The target was a Killer toxin Kp4 domain-containing protein from Fusarium: MQITTIVATALLAAGQAVAGINCKGSSQCAGGINGAYLSSLVNLAQYVDPNRWYKNGEHIVCADRLCAFLQNTGGMPGSSIRPLLRELENHGCNKCGSIPVFFPDDNDEKSHGILTANYVLNPKCSWAVC

The starting design was an 88-residue minibinder: NMSREENIEFLREQIEVYQAFIKKYKKLIKKTKKAIKKAKKKKKKGDAEAAEKISRLKIILDVAKEALKQNKIALAEAQAELEAALAA

A model of the two together, with the target as the first chain:
């Protein structure tokens, strides 16, 4: 007999010190993205060059019109991308969302910026690393 | 198309952005080094989560050092472009 305890729920509540993660995005996130999810971007991100330096607004990985890119950063290496996308997925975001680039140990997004997964009108690549 | 004066103002704004990130990353490097030191003390006291936290903090430290380097490069490039624009 297996009992799922409130202790596990309390640990998840303590893990809610993950301030700065949100699942917000364009109004087009629900209807403008066909067949792609955060899990699609996580899978594609395994092929990101870990040593490539990304700047703000560069499309990193795209699946349909869902792309991952940086905002308000001084740049980030490719090695940071997949772990951040996995944290968005683990948080429960379905398609769109944003995460501080130094989550969870430094969540000051005003100082360091975010990685976002969001709808884009003109993705730079299709179901690939850009 | 931007005028010469608009391009100069754009470059001055970019320089300020890079300088601000350089300051922010210098602060982050100092903060992260202190956090690693604190986590190592907790590890010696038997904190079960300390080893993983040290690993994550070392990654942040490495990323912040690279970001500092990249923003210094971008700053130097923007300063050179500004000099060229002022000389034209």
């Amino acid at each position: 007999m297996q009992i799922t305890t409130i202790v596990a729920t309390a640990l998840l509540a303590a893990g809610q010190a993950v301030a700065g993660i949100n699942c917000k995005g364009s109004s087009q996130c629900a209807g403008g993205i066909n067949g792609a999810y955060l899990s699609s971007l996580v899978n594609l991100a395994q092929y990101v060059d870990p040593n490539r330096w990304y700047k703000n607004g560069e499309h990193i990985v795209c699946a349909d019109r869902l792309c991952a890119f940086l905002q308000n950063t001084g740049g980030m290496p490719g090695s940071s991308i997949r772990p951040l996308l996995r944290e968005l997925e683990n948080h429960g975001c379905n398609k769109c969302g944003s995460i501080p680039v130094f989550f969870p140990d430094d969540n000051d997004e005003k100082s360091h910026g975010i990685l976002t997964a969001n709808y884009v009108l003109n993705p730079k690549c299709s179901w690939a690393v850009c | 198309n931007m005028s010469r004066e608009e391009n100069i103002e754009f470059l001055r704004e970019q320089i300020e952005v890079y300088q601000a990130f350089i300051k922010k990353y210098k602060k982050l490097i100092k903060k992260t080094k202190k956090a690693i030191k604190k986590a190592k003390k907790k590890k010696k006291k038997g904190d079960a989560e300390a080893a993983e936290k040290i690993s994550r903090l070392k990654i942040i430290l490495d990323v912040a050092k690279e970001a500092l380097k990249q923003n210094k490069i971008a700053l130097a490039e923007a300063q050179a472009e500004l000099e060229a624009a002022l000389a034209a």

The site consisted mostly of target loops, offering aromatic surfaces at Trp53 and Phe102, accessible backbone around Gly74, and an acidic pair, Asp105 and Asp106. Nothing here was measured experimentally; all structures and binding effects were computational predictions.

On the binder's first helix, Phe21 and Tyr25 met the target's Gly74 loop, Lys24 met Ser111, Leu28 met Phe102 and His112, and Lys31 paired with Asp106. On the second, Arg56, Leu57 and Ile60 gathered at target Asp105, Val63 lay against Met76, Pro77 and Phe102, and Glu66, Ala67 and Gln70 lined Trp53. Binder Asn71 hydrogen-bonded to the target's Gly74 backbone. Each mutant was made from, and compared with, the best design so far, called the reference.

Leu28His with Lys31Gln made predicted binding much weaker. Leu28 had given target Phe102 and His112 a nonpolar partner, while Lys31 had formed a salt bridge with Asp106. The mutant gave up both hydrophobic surface and charge, but it could not be placed reliably on the target, so either loss might have mattered.

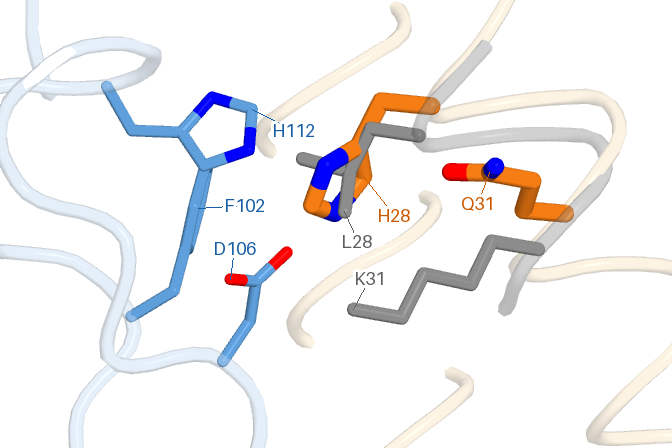
Leu28His and Lys31Gln, with old side chains in gray, new ones in orange, and target Phe102, Asp106 and His112 in blue. Each close-up shows one of several predicted models, with close polar atoms joined by dashes; the text goes by what most predictions agree on, which may be fewer bonds.

The next mutant carried Phe21Leu and Leu28Val, and the computed verdict was destabilizing for binding. Phe21 had covered target Asn72, Thr73 and Gly74, whereas leucine reached only Gly74. Val28 merely grazed Phe102 and His112, and binder Leu57 lost contact with Asp105. The smaller side chains probably left the interface underfilled.

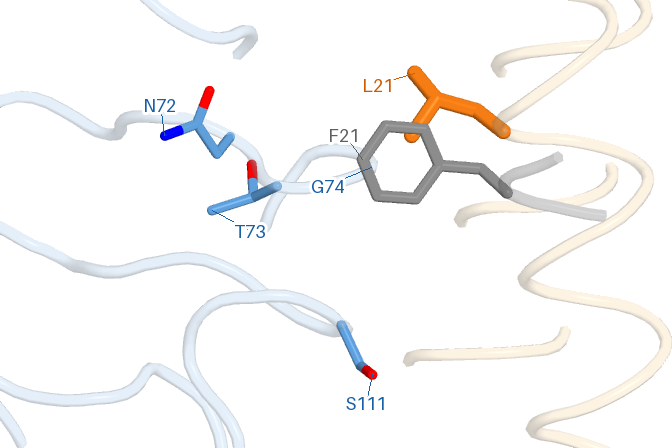
Phe21Leu beside target Asn72, Thr73, Gly74 and Ser111.

Predicted binding after Lys53Thr and Arg56Lys was sharply reduced. Lys53 had only brushed target Asp105, while Arg56 had rested against it and formed a salt bridge. Lysine keeps the charge but lacks arginine's broad hydrogen-bonding group, and threonine removed a nearby positive charge. Either could have contributed, though no dependable complex emerged to check.

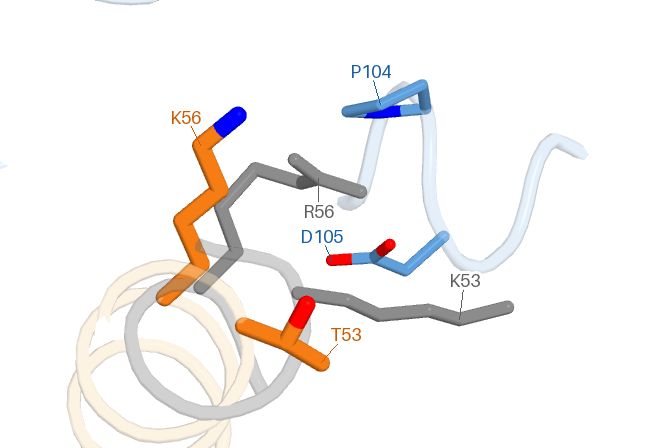
Arg56Lys and Lys53Thr near target Pro104 and Asp105.

When Arg56Tyr and Ile60Asn were introduced, binding was predicted to weaken greatly. Tyrosine could not reproduce the charge pairing with target Asp105, and asparagine put a polar amide where Ile60 had leaned on Phe102 and Asp105. The binder's position became too uncertain to assign new contacts.

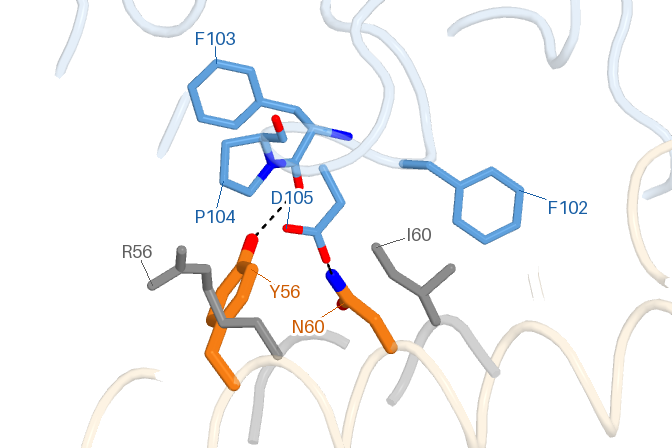
Arg56Tyr and Ile60Asn alongside target Phe102 through Asp105.

Arg56Phe with Glu66Ile was flagged as much looser than the reference in the prediction. Hydrophobic side chains replaced both the arginine paired with target Asp105 and the glutamate lying against Trp53. No clear binding arrangement resulted, although a phenyl ring would be an unlikely partner for a carboxylate.

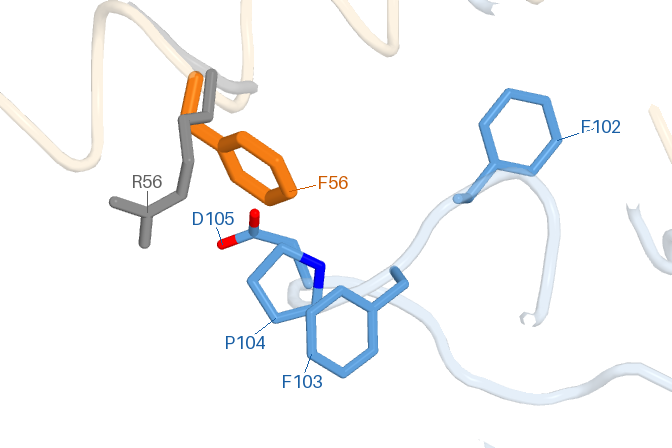
Arg56Phe laid onto the reference pose, near target Phe102 through Asp105.

There was reason to expect much weaker binding from Leu28Ala with Arg56Tyr. Alanine removed most of the side chain that had touched target Phe102 and His112, and tyrosine again removed the charge facing Asp105. Those losses were plausible causes, but the mutant had no trustworthy bound structure.

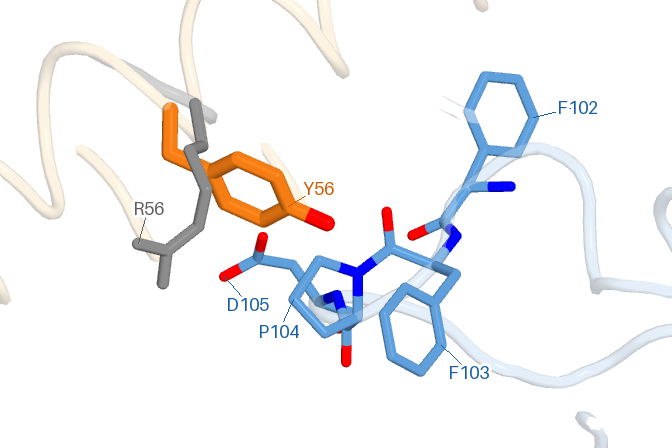
Arg56Tyr superimposed on the reference pose, with target Phe102 through Asp105.

Lys24His plus Glu66Trp made modelled binding far weaker. Flexible, charged side chains had rested on target Ser111 and Trp53, respectively, and both became rigid rings. The rings may have been harder to accommodate, but without a reliable placement the contacts could not explain the result.

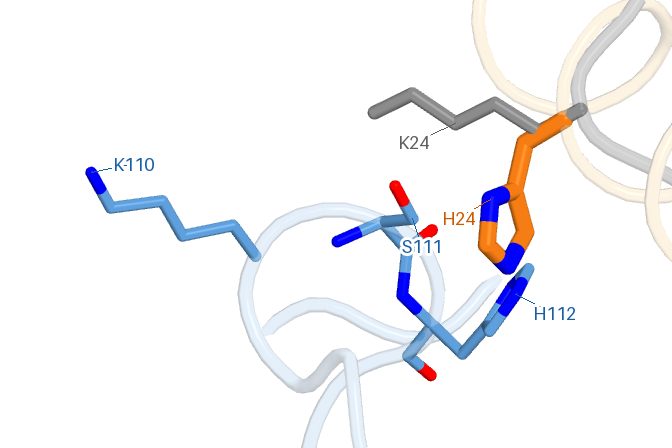
Lys24His overlaid on the reference pose beside target Lys110, Ser111 and His112.

For Leu28Gln with Arg56Val, the predicted verdict was strongly destabilizing for binding. Glutamine brought polarity to the contact with target Phe102 and His112, while valine had neither arginine's reach nor its charge for Asp105. As in earlier mutants at position 56, the bound arrangement was unresolved.

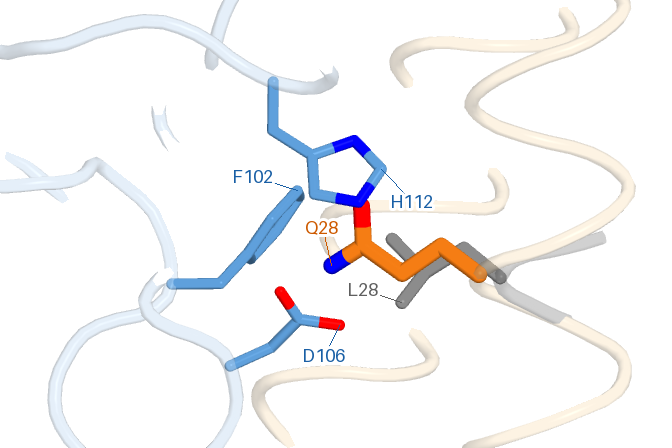
Leu28Gln mapped onto the reference pose near target Phe102, Asp106 and His112.

Computed binding after Glu66Met and Ala67Lys was greatly reduced. Both original residues had touched target Trp53. A long, charged lysine in alanine's place might have been costly to bury against that ring, though the mutant gave no convincing complex and methionine's share remained unknown.

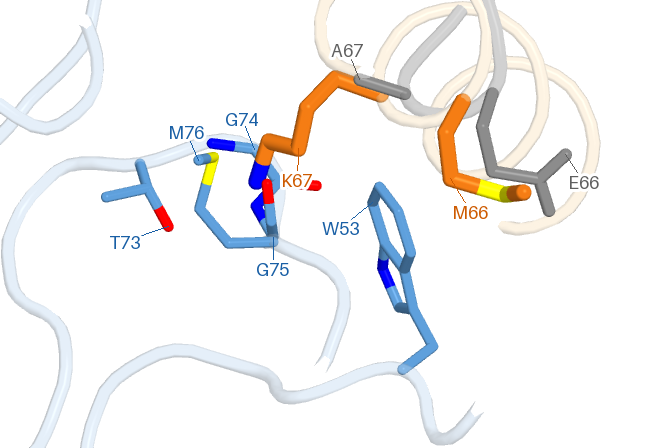
Ala67Lys and Glu66Met laid onto the reference pose, with target Trp53 and Thr73 through Met76.

With Lys31Ile and Glu66Gln introduced, binding was expected to weaken severely. Gln66 still lay against target Trp53, but Ile31 lost the Asp106 salt bridge and found no lasting contact. Binder Leu57 also came away from Asp105. Less positive charge near the acidic loop may have hurt this design, although glutamine could also have contributed.

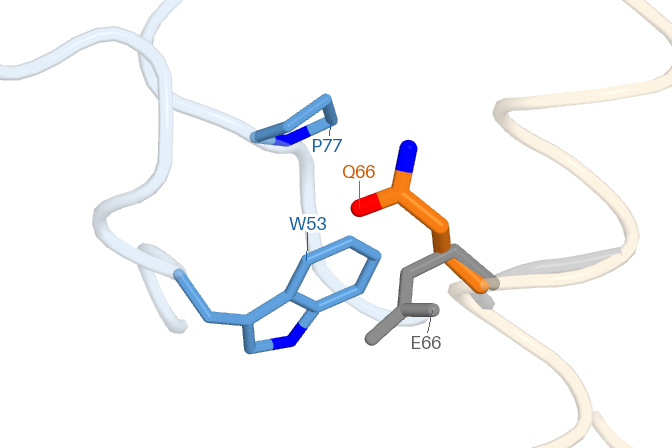
Glu66Gln beside target Trp53 and Pro77.

Lys24Leu with Glu66Asp was predicted to be far looser than the reference. Leucine removed the amino group near target Ser111, and aspartate shortened the side chain against Trp53 while keeping its charge. The binder could not be positioned with confidence, leaving the cause open.

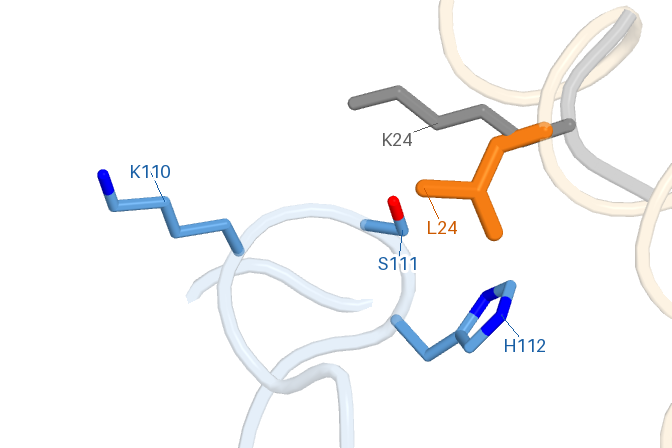
Lys24Leu superimposed on the reference pose near target Lys110, Ser111 and His112.

Tyr25Phe and Lys31Arg gave reason to expect weaker binding. Phe25 still touched target Gly74 and Phe102 but lacked the hydroxyl for the hydrogen bond to Gly74's backbone. Arg31 kept the Asp106 salt bridge, while binder Leu57 lost its Asp105 contact. The missing hydrogen bond may have mattered in this setting, but it was not tested alone. The starting design remained the reference.

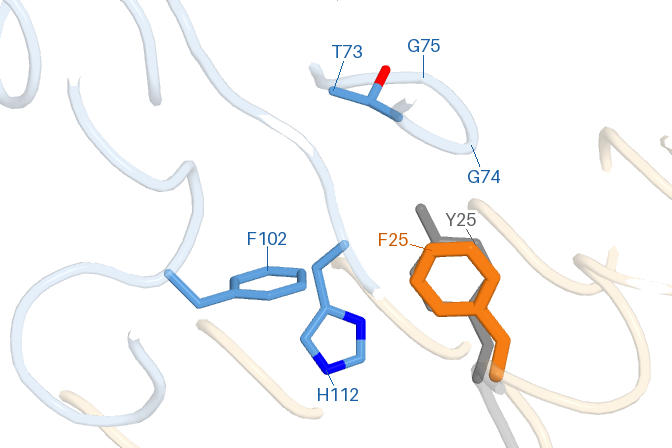
Tyr25Phe with target Thr73, Gly74, Gly75, Phe102 and His112.

Ala35Arg with Ala67Ile made predicted binding stronger. On the first helix, Ala35 had made no consistent contact, whereas arginine reached the backbone of target Asp105 and hydrogen-bonded to it. Ile67 kept the Trp53 contact and extended to Gly74, plausibly filling space that alanine had left.

Elsewhere, binder Lys24 gained a hydrogen bond to the backbone of target Ser111, Phe21 left Asn72, and Tyr25 lost both its packing and its hydrogen bond at Gly74. The benefit could not be divided between the replacements, and both were carried into the new reference.

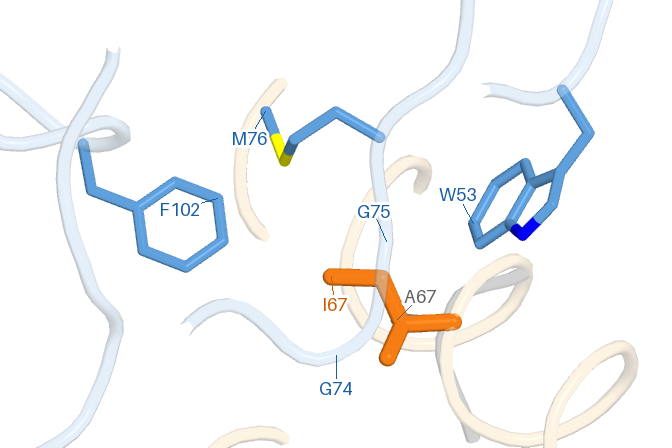
Ala67Ile among target Trp53, Gly74, Gly75, Met76 and Phe102.

Next came Phe21Arg with Gln70His, computed to be stabilizing for binding. Phe21 had rested on target Thr73 and Gly74; arginine kept the Gly74 contact and hydrogen-bonded to Thr73's backbone. His70 lay against Trp53, as glutamine had. A donor for an exposed carbonyl and a ring beside tryptophan were both plausible advantages, and this mutant became the reference.

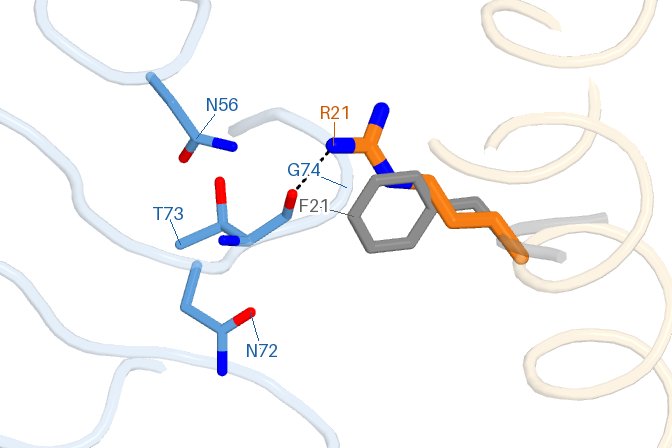
Phe21Arg near target Asn56, Asn72, Thr73 and Gly74.

Predicted binding after Tyr25Phe and Ile60Met was essentially unchanged. Tyr25 by now only skimmed the target, and phenylalanine settled against Phe102. Met60 kept isoleucine's Phe102 contact and also reached Asp106. The hydroxyl may have been dispensable because its Gly74 hydrogen bond was already gone. Neither replacement was kept.

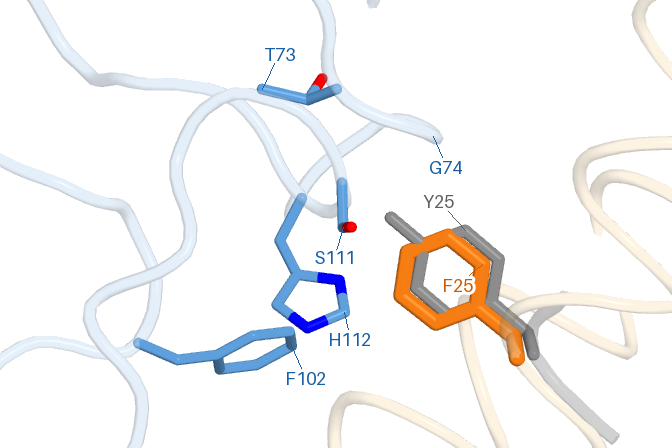
Tyr25Phe beside target Thr73, Gly74, Phe102, Ser111 and His112.

When Ile60Met and His70Tyr were introduced, binding was predicted to stay about the same. Met60 again touched target Phe102 and Asp106, and Tyr70 took over histidine's contact with Trp53. Binder Tyr25 gained packing against Phe102, while Lys31 lost its Asp106 salt bridge. These shifts may have been minor or may have cancelled, and the reference stood.

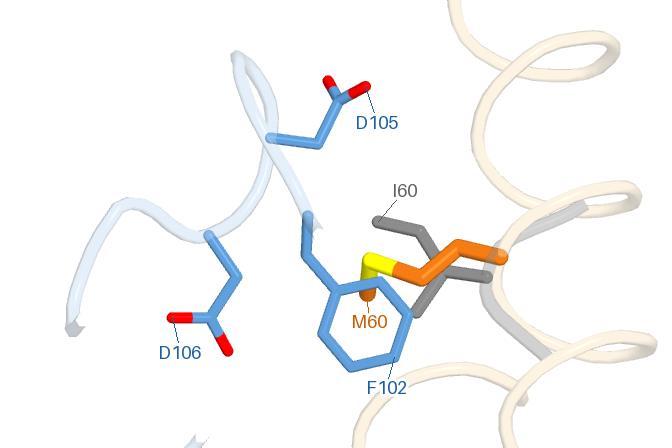
Ile60Met with target Phe102, Asp105 and Asp106.

Lys31Glu with Glu66Asp was flagged as about level with the reference in predicted binding. Asp66 still touched target Trp53, but Glu31 gave up the Asp106 salt bridge and held no persistent contact. Mutants that changed these positions had fared badly before, so context seemed important; perhaps binder Arg35 now helped secure the acidic loop. The pair was not adopted.

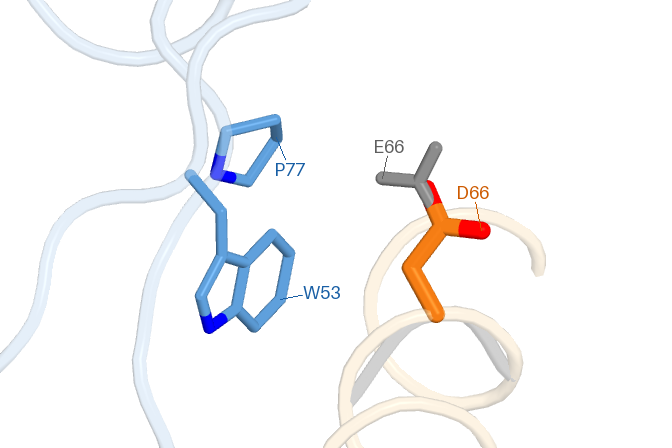
Glu66Asp next to target Trp53 and Pro77.

The best design overall carried Phe21Arg, Ala35Arg, Ala67Ile and Gln70His. It had a confidently modelled interface and was predicted to bind far better than the start.

Its sequence was: NMSREENIEFLREQIEVYQARIKKYKKLIKKTKKRIKKAKKKKKKGDAEAAEKISRLKIILDVAKEILKHNKIALAEAQAELEAALAA

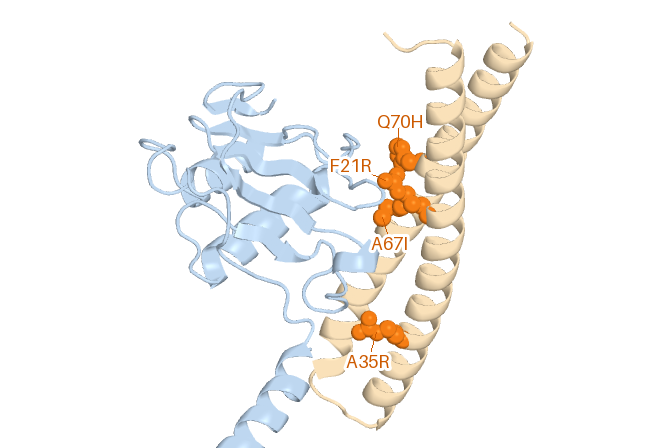
The whole final complex, with the target in pale blue, the binder in pale orange, and side chains that differ from the start as orange spheres.

For this target, the predictions favored a nonpolar centre bordered by long hydrogen-bond donors. Binder Leu28, Ile60 and Val63 covered target Phe102, while Ile67 spanned Trp53 and Gly74. Binder Glu66 and His70 completed the Trp53 contact. In the improved design, mutants containing methionine at 60, aspartate at 66 or tyrosine at 70 were tolerated without a gain.

Around that centre, the favored side chains reached target backbone: binder Arg21 to Thr73, Lys24 to Ser111, Arg35 to Asp105 and Asn71 to Gly74. Binder Arg56 supplied the salt bridge to Asp105, and every mutant that replaced it fared far worse, even with lysine. The binder's Lys31 charge and Tyr25 hydroxyl appeared negotiable once the other contacts were present.

Because replacements came in pairs, the preferences at single positions remained inferences. Within that limit, the predictions favored keeping arginine at binder position 56 and a full-sized aliphatic residue at 28, and avoiding smaller or polar residues at 28, asparagine at 60, lysine at 67, and histidine or leucine at 24.